How can a small protein grip a surface where an exposed strand runs beside a helix rich in lysine and arginine? Backbone groups, nonpolar side chains and positive charges lie close together there, and each has different chemical needs. This is the problem that S-adenosylmethionine decarboxylase proenzyme poses for a 70-residue minibinder.

Target sequence: MPIQNFRGNEMKHVLFTLYDCDEYLLDDEQFIRIILGEATKKMGATHLNTVTHKFEPQGVTAVTLLAESHMSIHTWPEKKMAVCDVFTCGISNPKRGAVHLGRKLKARDFTATVMDRSPARIEFQV

Starting binder: MVIRDEDGNVVAEDVRVYRFSDKRGIYEDGDGDVYLIEFASPSPDPDDRALTAIDVSEEPVDLDEALDSL

Co-folded model of the target and the binder:
């Protein structure tokens, strides 16, 4: 079946891992919150809320709710690593948010899988 | 990170690499200049961690334009 839906409701999801990051920035809960806000602006997305949690002895988890979808990040300062995802709908480009996070955390290596989650069954009726 | 061409010549070193697939990405040098890069297939030798480029843009590119093209 051909996927020929070009309705402009693109839904792209970047799943990415940051390597060789700055271990102190990875453990900085407020810095993580700030760079998620900056990433939101880079994507042209609308910020709704950010929830963070700081772990003992180290590590930060954060989720940002966007009008268009979300971002998340989990850090392992002891491994200089973060695991993240950015999901956006519409004309936003999640790669812009992902690269921003990589730059701000000083990652030397970044690997991603970009998934197209745009609806393919929009022509179905129930 | 060190990037070599298919002949083994160093294309760039001390760069940050953003891989968006096995084939395409960008790298950023120490001056903040961004380049498009197409990667060769990974080496079958697991101890060979060198990154090999099939093609690299000759001039720096605008980051947002590059990301929109990937």
């Amino acid at each position: 079946m051909p996927i020929q839906n070009f309705r402009g409701n693109e839904m792209k999801h970047v799943l990415f891992t940051l390597y060789d990051c700055d271990e102190y920035l990875l453990d900085d809960e407020q810095f993580i919150r700030i760079i998620l806000g900056e990433a939101t602006k880079k994507m042209g997305a609308t910020h709704l809320n950010t929830v963070t949690h700081k772990f003992e002895p180290q590590g930060v988890t954060a989720v940002t709710l966007l009008a268009e979808s979300h971002m998340s990040i989990h850090t392992w300062p002891e491994k200089k690593m973060a695991v993240c995802d950015v999901f956006t709908c519409g004309i936003s480009n999640p790669k812009r948010g992902a690269v921003h996070l990589g730059r701000k955390l000083k990652a030397r290596d970044f690997t991603a899988t970009v998934m197209d989650r745009s609806p393919a069954r929009i022509e179905f009726q129930v | 990170m060190v990037i070599r061409d298919e002949d083994g010549n160093v294309v760039a070193e001390d760069v940050r690499v953003y891989r968006f697939s096995d084939k395409r990405g960008i790298y950023e040098d120490g001056d903040g200049d961004v380049y498009l890069i197409e990667f060769a297939s990974p080496s079958p030798d697991p101890d060979d961690r060198a990154l090999t480029a099939i093609d690299v843009s000759e001039e720096p590119v605008d980051l947002d334009e590059a990301l929109d093209s990937l």

All structures and binding outcomes here come from computation, not measurement. Each variant is compared with the parent, the best design so far, which stays in place unless a variant improves on it. Residues belong to the binder unless marked as the target's.

## D64P

Q: Helix residue D64 lies against target R96 and forms a salt bridge with it. What does D64P do?

A: Predicted binding is weaker. Proline only grazes target R96, and the salt bridge is gone. The lost charge probably matters, and proline, which lacks a backbone NH, may also disturb the helix.

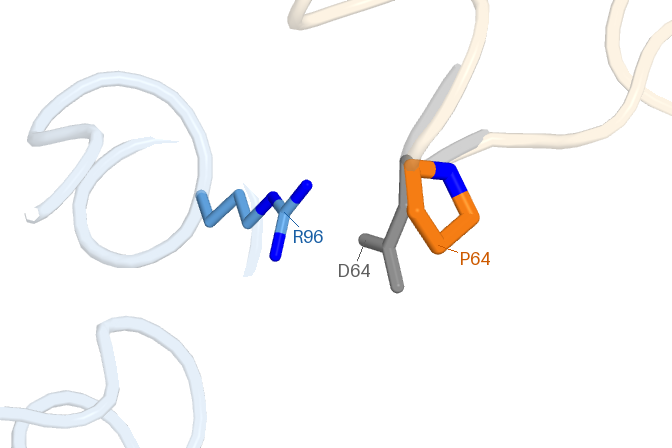
D64P beside target R96, with the old side chain gray, the new one orange and the target blue. In every panel, a dashed line is a polar contact in that particular model; some don't hold up in repeat predictions, and the text doesn't count them.

## R16L

Q: R16, on the binder's second strand, rests against target K106. How does R16L fare?

A: Predicted affinity is much lower. The variant cannot be placed reliably on the target, so there are no new contacts to interpret. Arginine's reach or hydrogen bonding may matter despite the neighbouring positive charge.

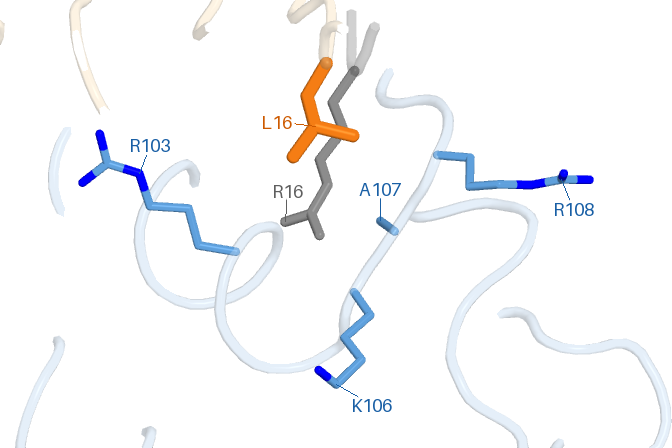
R16L with target R103, K106, A107 and R108.

## M1H and Y18S

Q: M1, on the first strand, contacts target R108 and D109, while Y18, on the second, contacts target V99 and F110. What follows from M1H with Y18S?

A: The predicted effect is strongly negative. H1 keeps only target D109, and S18 only target F110. Removing the tyrosine ring plausibly leaves nonpolar surface uncovered, but either replacement could contribute.

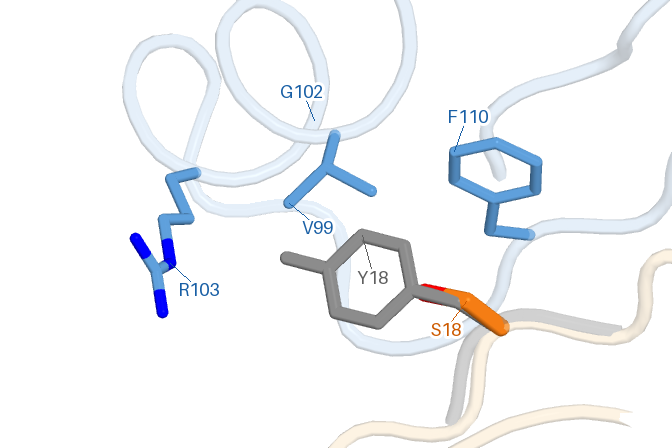
Y18S with target V99, G102, R103 and F110.

## I26V

Q: I26, on the third strand, makes no lasting contact with the target. Does I26V matter?

A: Predicted binding is reduced. Valine makes no lasting contact either, so the interface offers no explanation. Losing a methyl group might loosen the binder's own packing.

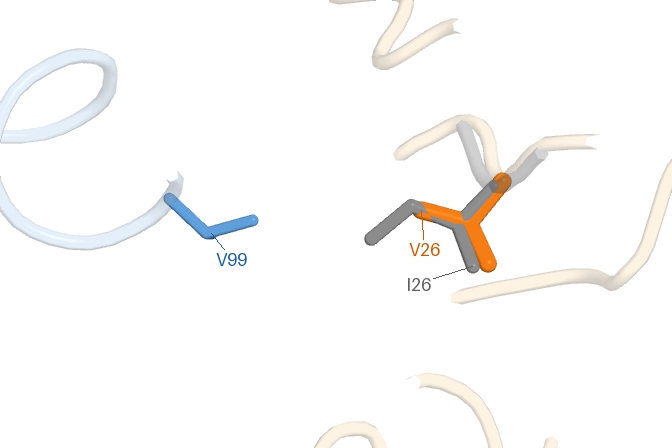
I26V with target V99.

## Y18S and D68F

Q: Y18 touches target V99 and F110, and helix residue D68 hydrogen-bonds to target N93 and pairs with target R96. What happens when Y18S accompanies D68F?

A: This variant has lower predicted affinity. S18 loses target V99, and F68 keeps neither polar interaction. Elsewhere, R49 gains a salt bridge to target D109, R16 nears the like-charged target R103, and L63 replaces D64 in packing against target R96. Both replacements remove plausible anchors, and their costs cannot be separated.

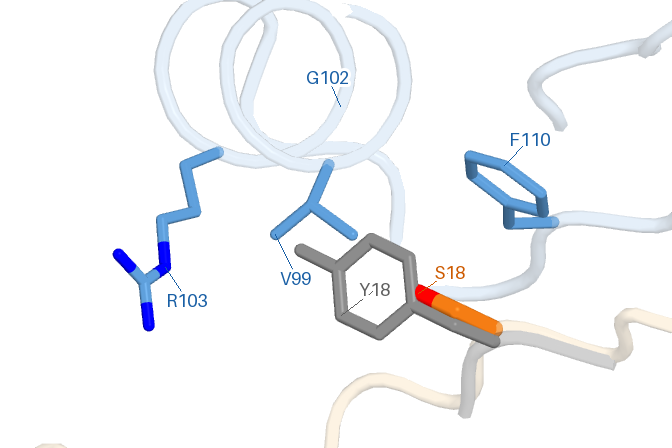
Y18S shown against target V99, G102, R103 and F110.

## L63W

Q: Helix residue L63 sits against target V99. What is the effect of L63W?

A: The predicted effect is negative. Tryptophan reaches both V99 and R103 on the target. Y18, F20 and R49 gain contacts too, but R19 loses target T111 and F20 loses target V114. The bulky ring may shift the binder into a poorer fit.

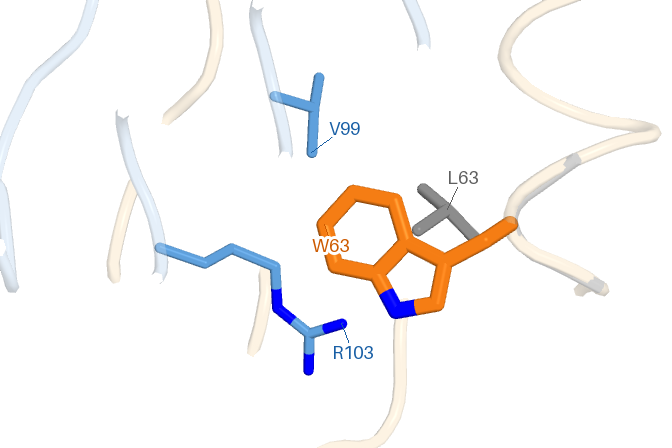
L63W with target V99 and R103.

## L63K

Q: What if the same leucine, in contact with target V99, takes on a charge through L63K?

A: Predicted binding is essentially unchanged. Lysine leaves target V99 and sits near the positive target residues K42 and R103, while Y18 gains contact with the latter. This position seems to accept a flexible chain more readily than a large ring.

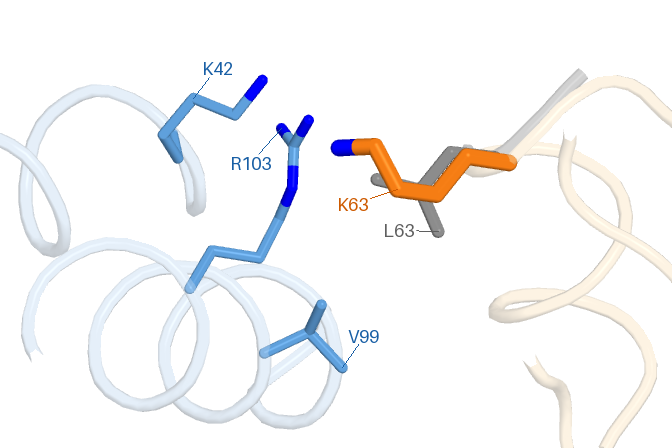
L63K with target K42, V99 and R103.

## V34I

Q: V34, on the fourth strand, just brushes target R103. What does V34I change?

A: Predicted affinity stays about the same. Isoleucine makes the same glancing contact, so its extra methyl group probably buries little surface.

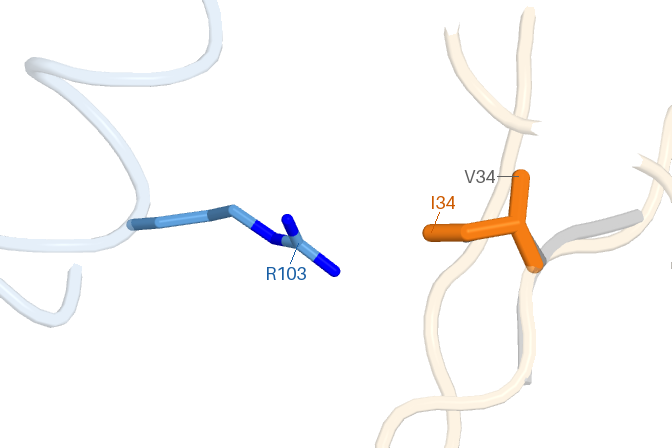
V34I with target R103.

## R19M

Q: On the second strand, R19 makes backbone hydrogen bonds with target F110 and A112 and leans on target T111. How does R19M compare?

A: Predicted binding is stronger, and this variant becomes the parent. Methionine keeps those contacts. Y18 now touches target R103 and hydrogen-bonds to the backbone of target G102 and A107, although L67 loses target K95. Removing a positive charge may let the strand settle closer to this basic site.

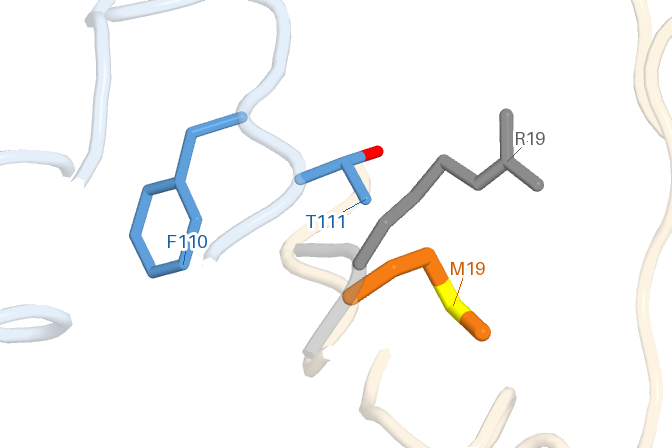
R19M with target F110 and T111.

## P42A

Q: Loop residue P42 has no persistent contact with the target. What comes of P42A?

A: Predicted binding is improved, so P42A joins R19M in the parent. Alanine only skims target T111, and L63 loses contact with target V99, neither of which explains the gain. Releasing proline's backbone constraint may let the loop relax.

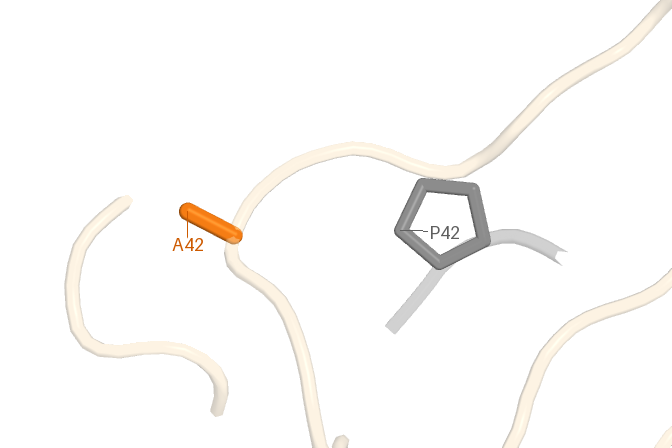
P42A, with the old binder laid onto the new pose and no target residue near enough to draw.

## S21F

Q: S21, just past the second strand, pairs its backbone with target A112 and hydrogen-bonds to the backbone of target V114. What does S21F do?

A: Predicted affinity is lower. The backbone pairing survives, but the bond to target V114 disappears, as does F20's contact with that residue. A small hydroxyl-bearing side chain likely suits this exposed backbone better than a phenyl ring.

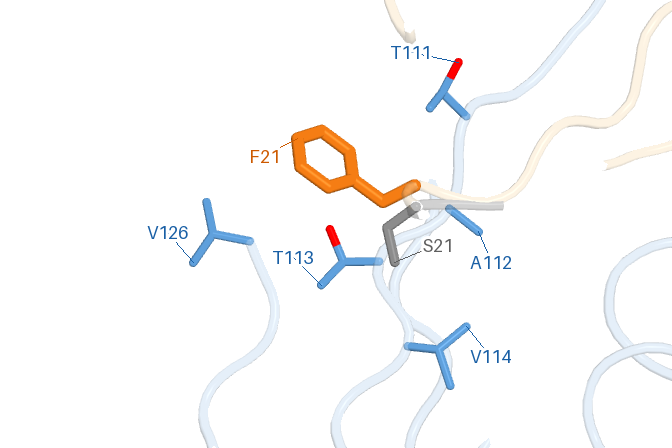
S21F with target T111, A112, T113, V114 and V126.

## L63Y and L70W

Q: In this parent L63 touches target R103, and the backbone of terminal L70 hydrogen-bonds to target K95. How do L63Y and L70W fare together?

A: Predicted binding is much weaker. Y63 touches target V99 and R103, and W70 keeps the backbone bond. New contacts appear, including a salt bridge from D22 to target K95, but D64 loses its bridge to target R96. The added bulk may displace the helix, which would fit the L63W result, though neither replacement is tested alone.

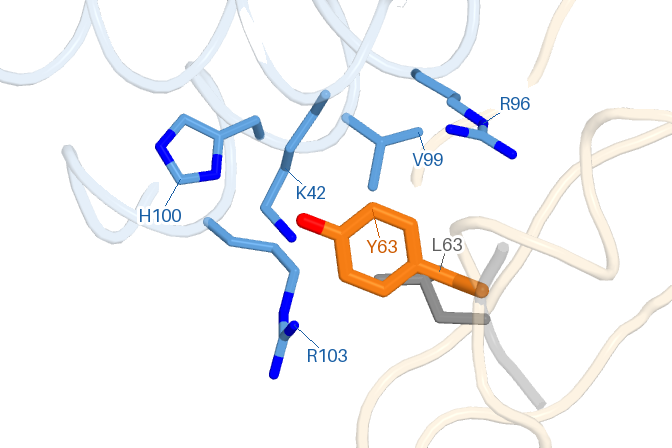
L63Y with target K42, R96, V99, H100 and R103.

## F20H and L67F

Q: Strand residue F20 nestles among target K95, F110, A112 and V114. Helix residue L67 contacts target R96 and V99, and its backbone bonds to target N93. What results from F20H with L67F?

A: Predicted binding is sharply reduced, and no dependable bound arrangement emerges. Histidine may be too polar for this largely hydrophobic patch, phenylalanine may crowd the helix contact, or both.

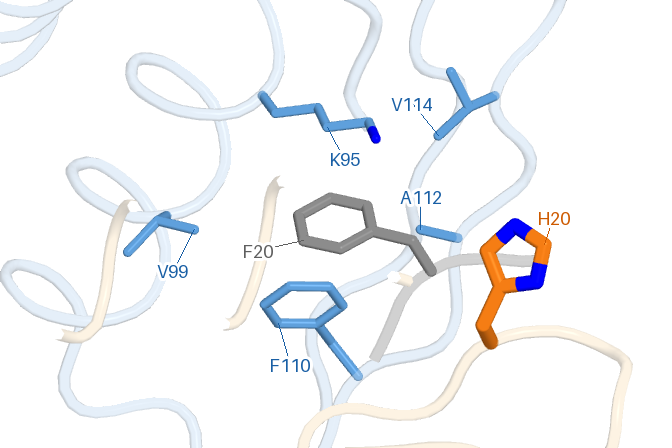
F20H with target K95, V99, F110, A112 and V114.

## Y18H and E28Q

Q: Y18 lies between the target's helix and strand, bonding to the backbone of target G102 and A107. E28, on the third strand, forms a salt bridge with target R103. What do Y18H and E28Q do?

A: Together they give far lower predicted affinity, and the binder's placement becomes uncertain. Histidine lacks tyrosine's reach and glutamine lacks glutamate's charge, so either could be responsible.

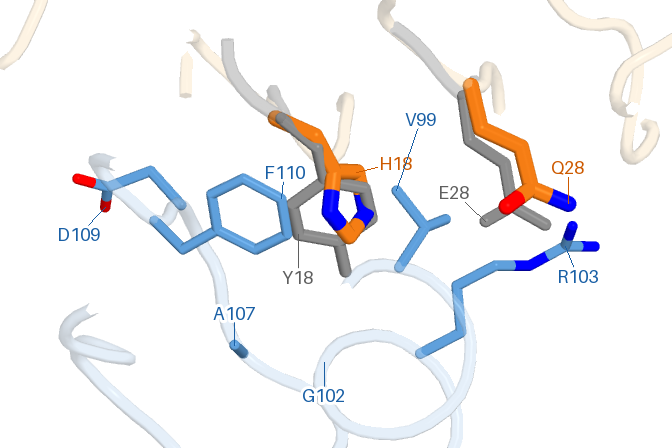
Y18H and E28Q with target V99, G102, R103, A107, D109 and F110.

## A42H and D64E

Q: A42 skims target T111, while D64 packs and pairs with target R96. What is the effect of A42H with D64E?

A: The predicted effect is roughly neutral, and neither is kept. H42 rests on target T111, and E64 holds target R96 while adding a salt bridge to target K42. Exposed contacts like these may only repay the cost of shedding water and ordering side chains.

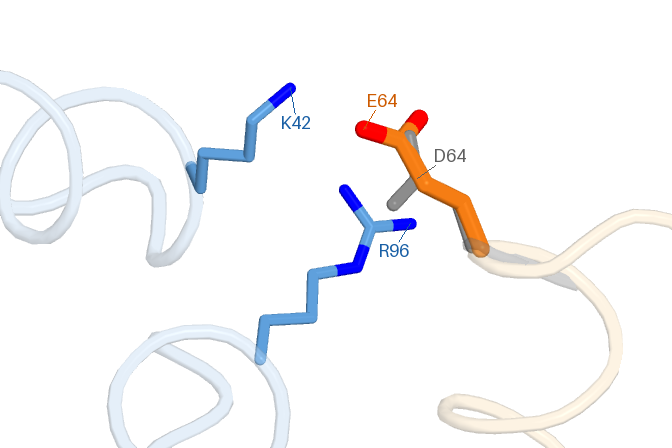
D64E with target K42 and R96.

## I37V and S43D

Q: Neither I37, on the fourth strand, nor loop residue S43 touches the target consistently. What happens with I37V and S43D?

A: Predicted affinity is higher, and both enter the parent. Neither new residue makes steady contact, though S21 now touches target T113. Added negative charge may suit the basic site, or internal packing may adjust; the contacts do not settle it.

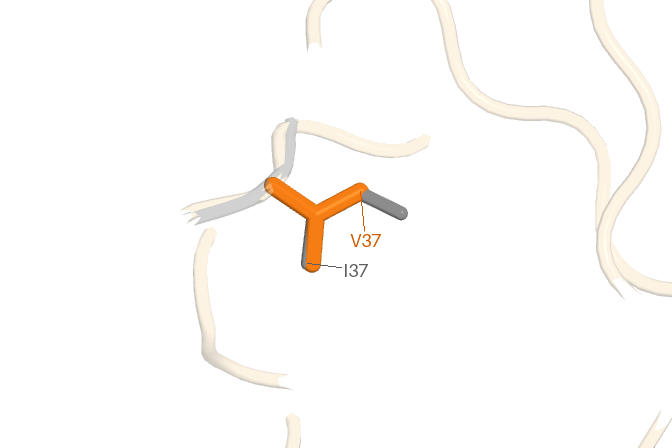
I37V, with no target residue near enough to draw.

## What the predictions favor

The best design carries R19M, I37V, P42A and S43D. Its predicted binding is much stronger than the starting binder's, and its interface is modelled with confidence.

Final binder: MVIRDEDGNVVAEDVRVYMFSDKRGIYEDGDGDVYLVEFASADPDPDDRALTAIDVSEEPVDLDEALDSL

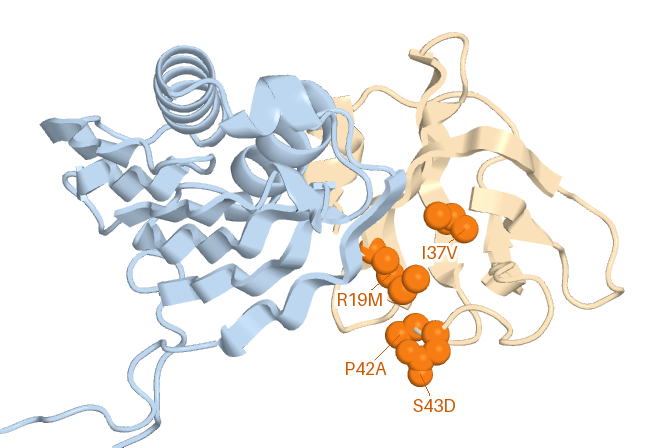
The final complex, with the target pale blue, the binder pale orange and the changed side chains as orange spheres.

The predictions favor a binder strand whose backbone, at positions 17, 19 and 21, pairs with target R108, F110 and A112. Along it, they favor a long hydrogen-bond donor at 16, tyrosine's ring and hydroxyl at 18, methionine over arginine at 19, a nonpolar ring at 20 and a small hydroxyl at 21. Beside it, L63 and L67 cover target V99, while acidic side chains at 28, 64 and 68 meet target R103 and R96. Support for positions 18, 20, 28, 67 and 68 comes only from contacts and paired replacements.

They disfavor proline at 64, large rings at 21 or 63, and shortening I26. Extra contacts alone do not ensure higher predicted affinity, and positions with little direct contact, such as 42, can still raise it.